Substitutions in a nanobody against thioredoxin

The target is bacterial thioredoxin: MNEITDNTYKDELAVIQPVILDFWAPWCQPCHAIAPVVEAIAAKYQDRIKICKVNADDNPLLTVKYDVRGLPTLILIKNSRAIDRRVGLVSQTHIESMIDHHSPTAALDEVTHAI

The starting nanobody, numbered sequentially along its chain: QVQLQESGGGLVAAGGSLRLSCAASGNTSNLYLMGWYRQAPGKERELVASILPKGYALYADSVKGRFTISRDNAKNTVYLAMASLKPEDTAVYYCAAADPSSRSPFFDRPSTFDYWGQGTQVTVSS

Co-folded model of the target and the binder:
């Protein structure tokens, strides 16, 4: 997974896929606990979602920009805009529901006979 | 164990300024979150400001632009500079701190903080 910073985020977020920002910090115990879940989601959604990690302690501009008020925070970015978030130790199912709700790729693959 | 000691409270006229200090002592090496809460009579304790180790700060909307939180990690001390004080800022101000074992993910909830000071009274006269 890509680590992004206050200096790199504009280029890293300039993509057509939805992006998940994973805000974390080394001192954040639940951030370490959610890491395997985020890795599983990265593998499952490989071509559909770009997942980036942001150290909240080291990147104050990004942390202010996205109004991060707790850790871990997962923020869903689409069309360069924050459209949803989850805070704390949330389940894989809740993260996937967030992605699937805002990811209309299934609608783009619409069933031809359902017209 | 961590002990927190506030100082700097008092009586001040509206429009005035105060600076609160809070020194942490004891086993302070793992403190990551420090902050200030306040409680007015008959009201719930509310966030004033909180600050992470490298200076990222959160403020209540009611104090943004008037109050500034800062910390000195070498002294294990957190400060609250209060300017343009209003009568509605009258409250007991509590210092708070948390270590990484926090039970809450949020920087702005009382349940996140493991250690609390005794409080210092701030009274703003009209």
């Amino acid at each position: 997974m890509n680590e992004i910073t206050d200096n790199t985020y504009k280029d890293e977020l300039a993509v057509i896929q939805p992006v998940i920002l994973d805000f974390w910090a080394p001192w954040c115990q639940p951030c370490h606990a959610i890491a395997p879940v985020v890795e599983a989601i990265a593998a499952k959604y490989q071509d559909r979602i770009k997942i980036c990690k942001v150290n909240a302690d080291d990147n104050p501009l990004l942390t202010v920009k996205y109004d991060v008020r707790g850790l871990p925070t997962l923020i869903l970015i689409k069309n360069s805009r924050a459209i949803d978030r989850r805070v704390g130790l949330v389940s894989q199912t809740h993260i996937e529901s967030m992605i699937d709700h805002h990811s209309p790729t299934a609608a783009l693959d619409e069933v031809t006979h359902a017209i | 164990q961590v002990q927190l000691q506030e100082s700097g409270g008092g009586l001040v006229a509206a429009g005035g300024s105060l600076r609160l200090s809070c020194a942490a002592s004891g086993n302070t090496s793992n403190l990551y979150l420090m902050g200030w809460y306040r409680q007015a009579p008959g009201k719930e304790r509310e966030l004033v400001a909180s600050i992470l180790p490298k200076g990222y700060a959160l403020y209540a909307d009611s104090v943004k632009g008037r109050f500034t939180i800062s910390r000195d990690n070498a002294k294990n001390t957190v400060y609250l500079a209060m300017a343009s004080l209003k009568p509605e800022d009258t409250a007991v101000y509590y210092c708070a701190a948390a270590d990484p074992s926090s039970r809450s993910p949020f920087f702005d909830r009382p349940s996140t903080f493991d250690y609390w000071g005794q409080g210092t009274q701030v009274t703003v006269s009209s």

All structures and effects on binding described here are computer predictions, not measurements.

1. What happens when the nanobody's Asp114, in CDR3, becomes asparagine (D114N)? Result: the design scores above the starting sequence and becomes the parent, the design on which further substitutions are made. Neither Asp114 nor Asn114 keeps a steady contact with thioredoxin, so the contacts do not explain the gain. The substitution removes a negative charge while keeping nearly the same shape, and any benefit is presumably indirect.

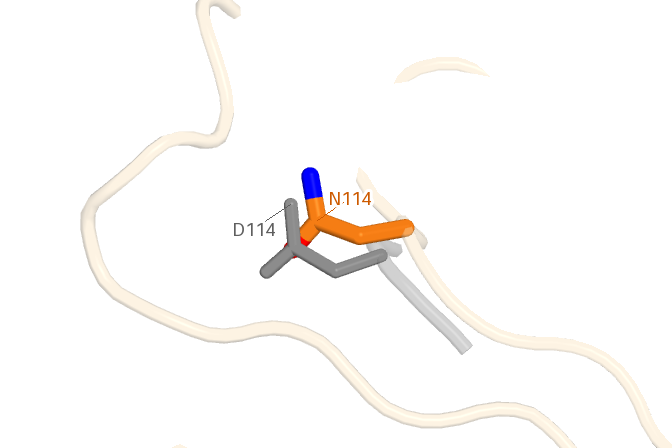
D114N in close-up, with the old side chain gray and the new one orange; target residues, blue in these views, are too distant to be drawn here. The close-ups each come from a single predicted structure, whose polar contacts are dashed; the text goes by what most predictions agree on, which may be fewer bonds.

2. How does the design fare with lysine in place of the CDR2 residue Leu58 (L58K)? Result: it ranks far lower than the parent, and Leu58 stays. The leucine rests against the target's Arg69, whose long hydrocarbon stem offers a surface for a nonpolar neighbor. With lysine, the complex can no longer be modelled with confidence, so there are no new contacts to inspect. Repulsion is a plausible cause, since Arg69 is positive and already has the nanobody's framework Lys64 nearby.

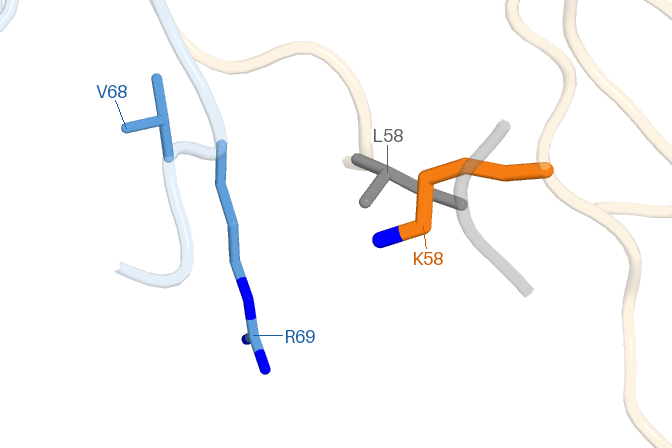
L58K, shown with the target's Val68 and Arg69.

3. What does a hydroxyl on the ring of Phe107, in CDR3, do (F107Y)? Result: the design scores far below the parent and is dropped. Phe107 lies against the target's Trp27, Arg69, Gly70 and Leu71, and its backbone forms a hydrogen bond with that of Arg69. The tyrosine version has no reliably predicted placement on the target. Perhaps the ring sits so snugly that an added oxygen finds neither room nor a hydrogen-bonding partner.

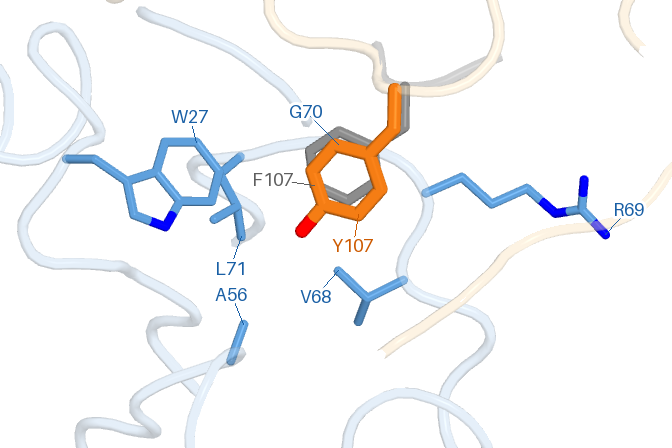
F107Y among the target's Trp27, Ala56, Val68, Arg69, Gly70 and Leu71.

4. Moving to CDR1, what follows from exchanging Tyr32 for arginine (Y32R)? Result: the design ranks about level with the parent, which is kept. Tyr32 leans on the target's Trp27, and Arg32 does the same, although the nanobody's Phe107 loses its own contact with that tryptophan. Arginine ends in a flat, positively charged group that can lie against an aromatic ring, which may be why it can stand in for tyrosine.

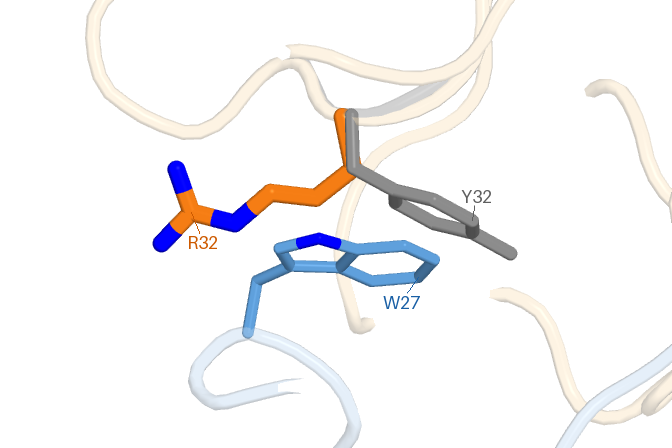
Y32R beside the target's Trp27.

5. Suppose Lys54 in CDR2 becomes glutamine (K54Q): where does the design rank? Result: lower than the parent, so the lysine remains. Lys54 touches the target's Asp57 and forms a salt bridge with Asp58. Gln54 still reaches Asp57, but a neutral amide cannot make the salt bridge. The likely lesson is that this acidic loop of thioredoxin favors a positive charge opposite it, and that a merely polar side chain offers less.

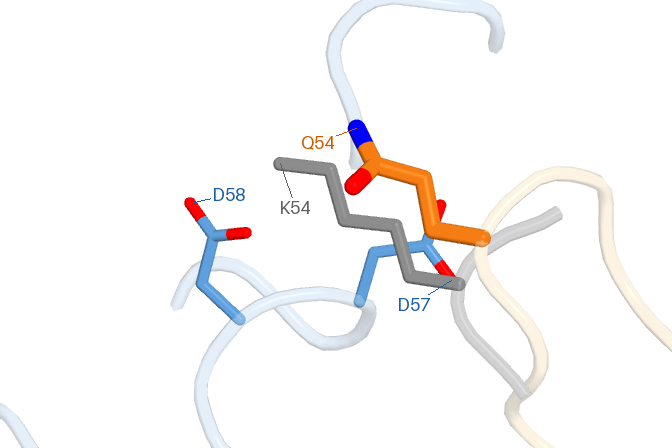
K54Q facing the target's Asp57 and Asp58.

6. What is the effect of aspartate in place of the CDR3 residue Phe106 (F106D)? Result: a large fall puts this design well below the parent, and it is set aside. Phe106 covers Val87, on a strand of the target. With aspartate, the prediction settles on no dependable arrangement of the two proteins. A short, charged side chain is a poor partner for valine, and the cost probably comes from giving up nonpolar contact while drawing a carboxylate away from water.

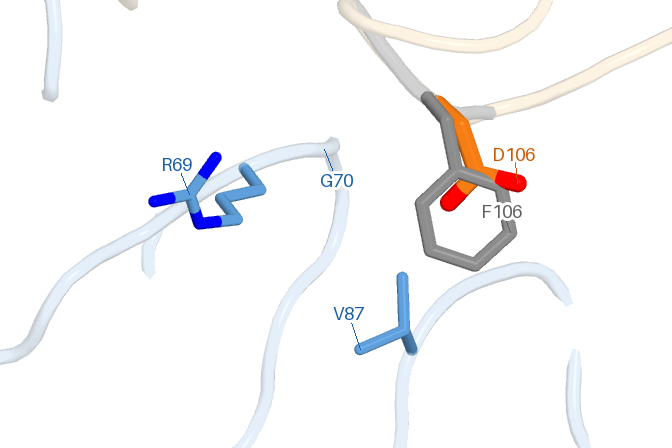
F106D with the target's Arg69, Gly70 and Val87.

7. One position earlier in CDR3, what happens when Pro105 becomes tyrosine (P105Y)? Result: the design ranks higher and is the new parent, carrying D114N/P105Y. Pro105 touches the target's Val87 and Gly88 and makes a backbone-to-backbone hydrogen bond with Leu71. Tyr105 preserves that bond, but its side chain lies instead against the target's Trp27, Cys28 and Pro30. Elsewhere, the nanobody's Pro53 gains a contact with the target's Asp57. Tryptophan and proline both present good surfaces for an aromatic ring, so the gain plausibly comes from covering this patch without disturbing the backbone pairing.

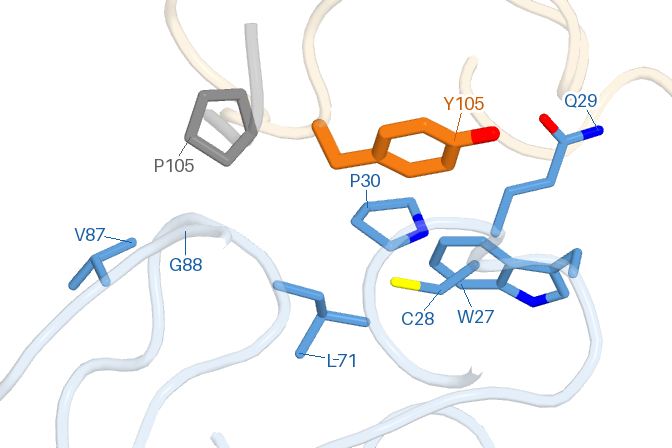
P105Y with the target's Trp27, Cys28, Gln29, Pro30, Leu71, Val87 and Gly88.

8. What if the side chain of the nanobody's Tyr32 is removed altogether (Y32G)? Result: the design scores below the parent, and Tyr32 is retained. Where the tyrosine lies against the target's Trp27, glycine only grazes it. The change also spreads: the nanobody's Phe107 leaves Trp27 and picks up Val68, while Leu58 and Lys64 no longer sit by the target's Arg69. Leaving the tryptophan less covered is a likely cost, and the flexibility of glycine may contribute to the wider shift.

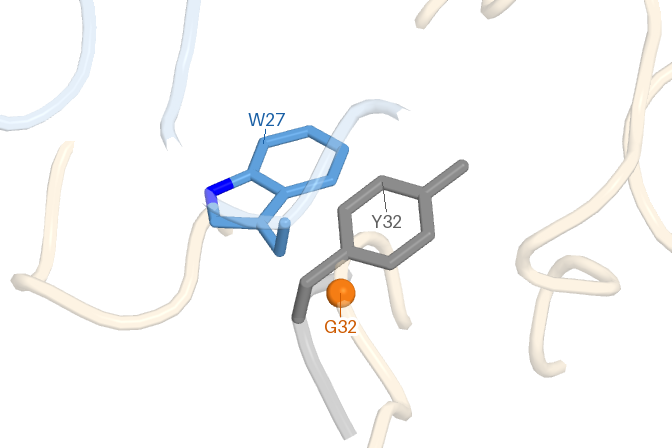
Y32G next to the target's Trp27.

9. How does leucine compare with tyrosine at position 56 in CDR2 (Y56L)? Result: the two score about the same, and the parent stands. Tyr56 lies on the target's helical residues Thr63 and Val64 and makes a hydrogen bond to the backbone of Val68. Leu56 has no such bond and touches Pro60 and Thr63 instead. The nanobody's Lys64 also ceases to be close to the like charge of the target's Arg69. These changes may offset one another, or the hydrogen bond may simply be worth little.

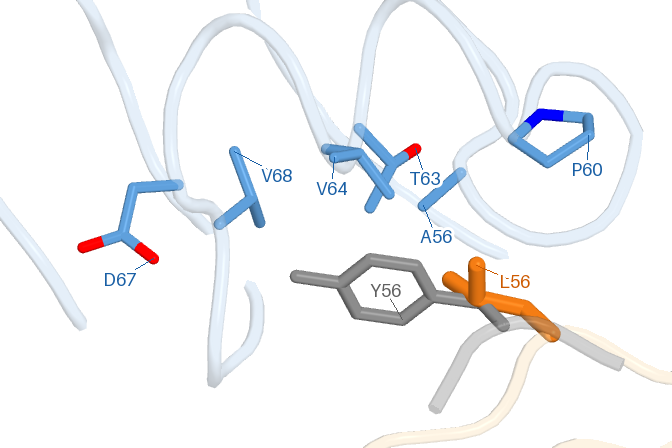
Y56L with the target's Ala56, Pro60, Thr63, Val64, Asp67 and Val68.

10. And if the nanobody's Tyr56 keeps its ring but loses its hydroxyl (Y56F)? Result: there is no real change in rank, so tyrosine stays. Phe56 holds on to the target's Thr63 and Val64 and adds Pro60, while the hydrogen bond to Val68 disappears. This is a cleaner test of the hydroxyl than leucine provides. Together, the two designs suggest that nonpolar contact with this part of the target serves about as well with or without the bond.

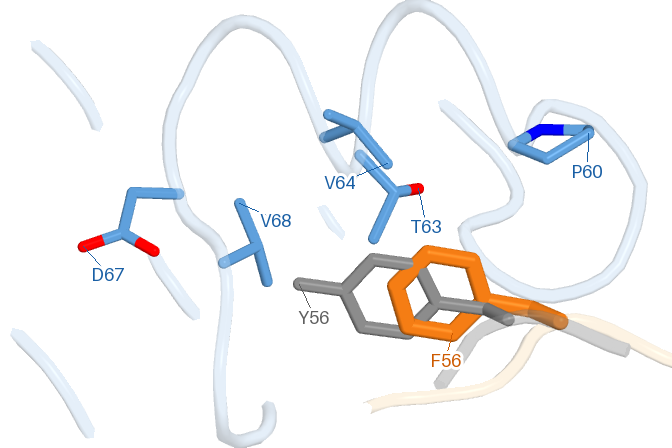
Y56F alongside the target's Pro60, Thr63, Val64, Asp67 and Val68.

11. Back in CDR1, what does leucine do in place of Tyr32 (Y32L)? Result: the design ranks lower than the parent and is not carried forward. Leu32 still touches the target's Trp27, and the nanobody's Leu33 joins it there, while Phe107 trades Trp27 for Val68. Phe107 also leaves Trp27 in the Y32R design, which holds its rank, so that loss alone is an unlikely explanation. Shape may matter more, since branched leucine lacks the flat face that tyrosine and arginine can both offer a tryptophan.

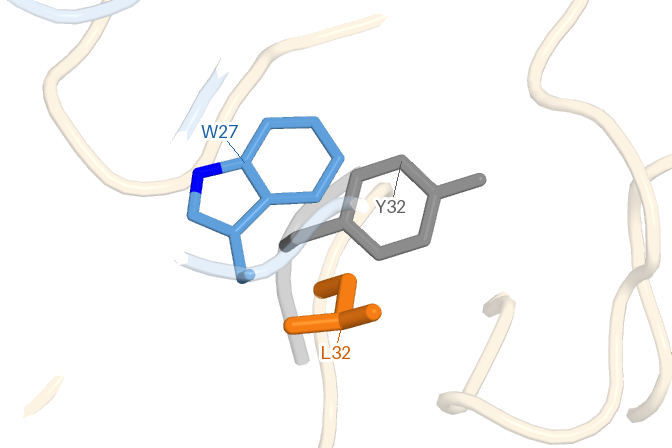
Y32L against the target's Trp27.

12. What comes of replacing Leu58 in CDR2 with methionine (L58M)? Result: the parent scores above this design, so leucine is kept. Met58 touches the target's Arg69 just as Leu58 does, and the contacts give no clear reason for the drop. Methionine is uncharged, so repulsion cannot be the whole story at this position. Both it and lysine are unbranched and flexible, and the more compact leucine may simply fit better.

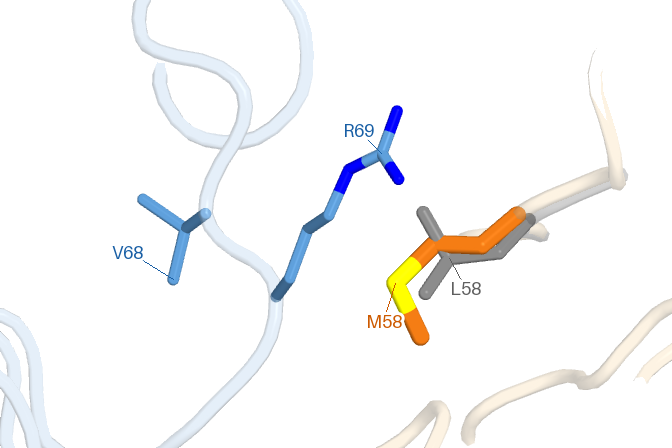
L58M near the target's Val68 and Arg69.

13. With Tyr105 now in the same loop, how does tyrosine at the nanobody's position 107 fare (F107Y)? Result: once again the design ranks far lower, and Phe107 stays. In the parent, the phenylalanine still nestles among the target's Trp27, Arg69, Gly70 and Leu71, with its backbone bonded to Arg69. With tyrosine, the model again cannot place the nanobody with confidence. The same outcome in two different parents strengthens the inference that this site does not accommodate the hydroxyl.

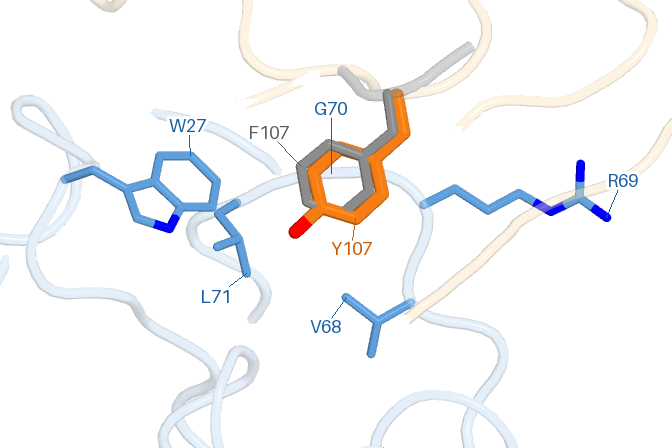
F107Y in the Tyr105 parent, with the target's Trp27, Val68, Arg69, Gly70 and Leu71.

14. What happens when the hydroxyl is taken off Tyr32 in CDR1 (Y32F)? Result: this design scores above the parent and takes its place, carrying Y32F/P105Y/D114N. Both rings lie against the target's Trp27, and no other contact changes, so the contacts alone do not account for the improvement. One reading is that phenylalanine keeps the flat face missing from glycine and leucine, while shedding a polar group that has no evident partner on the target.

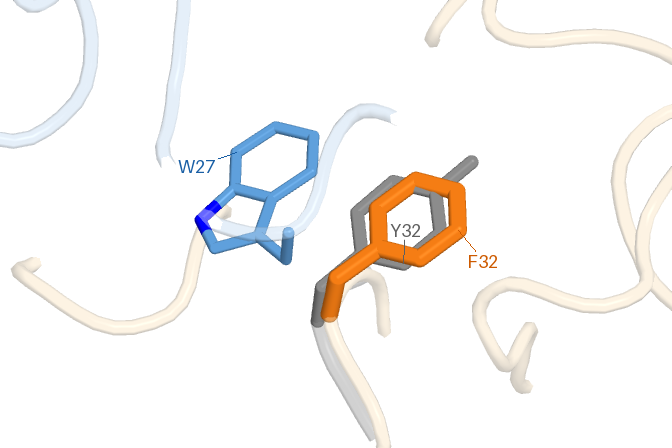
Y32F with the target's Trp27.

15. How does methionine serve in place of the nanobody's Phe106 (F106M)? Result: the design ranks alongside the parent, which remains unchanged. Met106 keeps the contact that Phe106 makes with the target's Val87 and also reaches Gly70. Set beside the large drop with aspartate, this suggests that the position calls for a sizeable nonpolar side chain, which need not be aromatic.

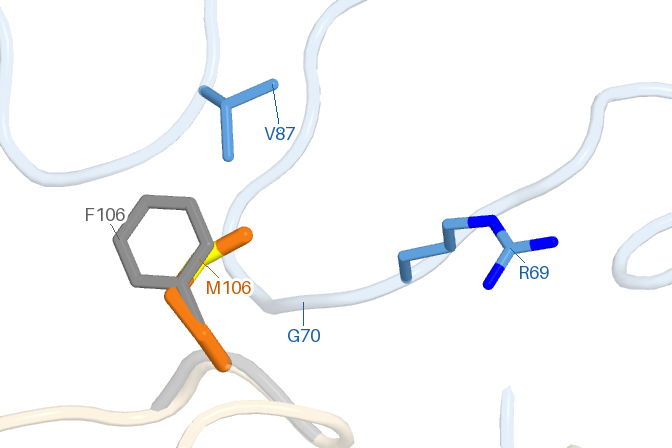
F106M beside the target's Arg69, Gly70 and Val87.

16. What does lengthening the CDR3 residue Asp108 by one carbon do (D108E)? Result: the score is essentially unchanged, and aspartate is retained. Asp108 forms a salt bridge with the target's Arg69. Glu108 keeps the bridge and also lays its longer side chain against the arginine, with no evident benefit. Arginine is long and flexible, which may let it meet a carboxylate at either distance.

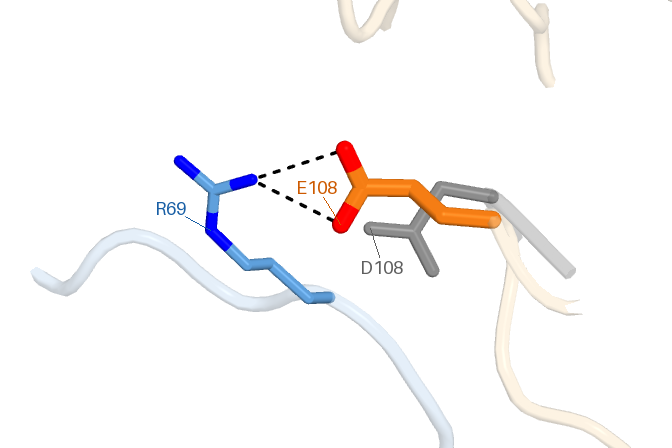
D108E opposite the target's Arg69.

17. Where does the design land with arginine replacing Tyr56 in CDR2 (Y56R)? Result: it scores below the parent, so Tyr56 stays. Arg56 keeps the tyrosine's contacts with the target's Thr63 and Val64 and its hydrogen bond to the Val68 backbone, and adds bonds to both the backbone and side chain of Thr63. Nearby, however, the nanobody's Pro53 loses touch with the target's Asp57, and Lys54 loses a backbone hydrogen bond to that same residue. The new bonds apparently do not repay this disturbance, or the cost of partly burying a charge where uncharged tyrosine, leucine and phenylalanine all do about equally well.

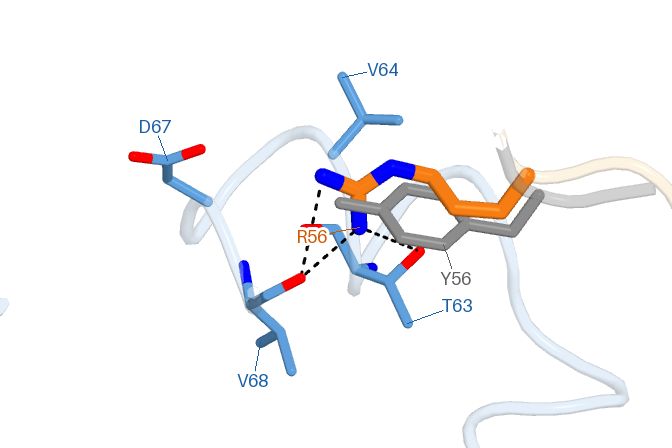
Y56R with the target's Thr63, Val64, Asp67 and Val68.

18. What is the outcome of putting glutamate at Pro53 in CDR2 (P53E)? Result: the design ranks lower, and the parent keeps its proline. Pro53 touches the target's Trp27 and Asp57, whereas Glu53 makes no lasting contact with thioredoxin. The neighboring Lys54 also loses its backbone hydrogen bond to Asp57. A negative charge is probably unwelcome beside the target's Asp57 and Asp58, and the rigid proline may also help hold CDR2 in shape.

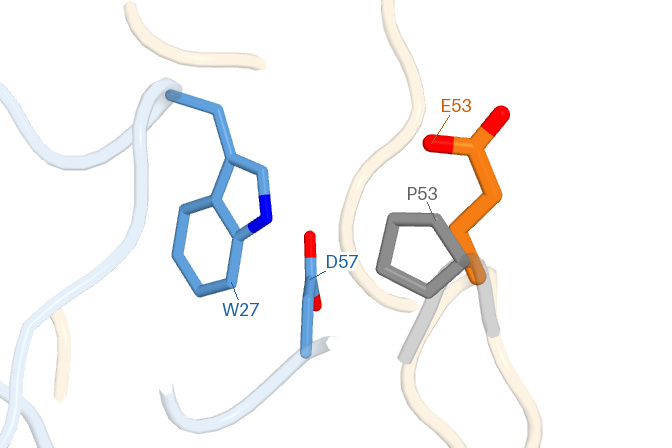
P53E near the target's Trp27 and Asp57.

The best design overall is design 14, Y32F/P105Y/D114N, which ranks far higher than the starting nanobody and has a confidently predicted interface: QVQLQESGGGLVAAGGSLRLSCAASGNTSNLFLMGWYRQAPGKERELVASILPKGYALYADSVKGRFTISRDNAKNTVYLAMASLKPEDTAVYYCAAADPSSRSYFFDRPSTFNYWGQGTQVTVSS

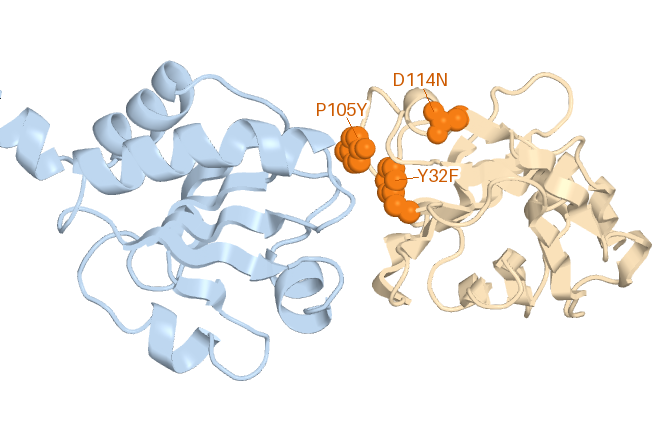
The final complex, with thioredoxin pale blue, the nanobody pale orange and the side chains that differ from the start as orange spheres.

What, then, does this target want from a binder? The predictions favor surrounding thioredoxin's Trp27 with nonpolar and especially aromatic side chains. The nanobody's Phe32, Leu52, Pro53, Tyr105 and Phe107 all meet it. Phenylalanine does best of the residues tried at 32, and tyrosine at 105 extends the coverage to the target's Cys28 and Pro30. Phe107 and Tyr105 also pair their backbones with the target's Arg69 and Leu71, respectively.

Around this center, the predictions favor a large nonpolar side chain at binder position 106, over the target's Val87, and an uncharged ring or leucine at 56, by Thr63. They favor lysine at 54 for the target's Asp58, and leucine at 58 for Arg69, where an acid of either length at 108 supplies a salt bridge. Asparagine is preferred to aspartate at 114, for reasons the interface does not reveal.

The changes to avoid, on these predictions, are above all a hydroxyl on the ring at binder position 107, aspartate at 106 and lysine at 58. Less severe costs come with glycine or leucine at 32, glutamate at 53, glutamine at 54, arginine at 56 and methionine at 58.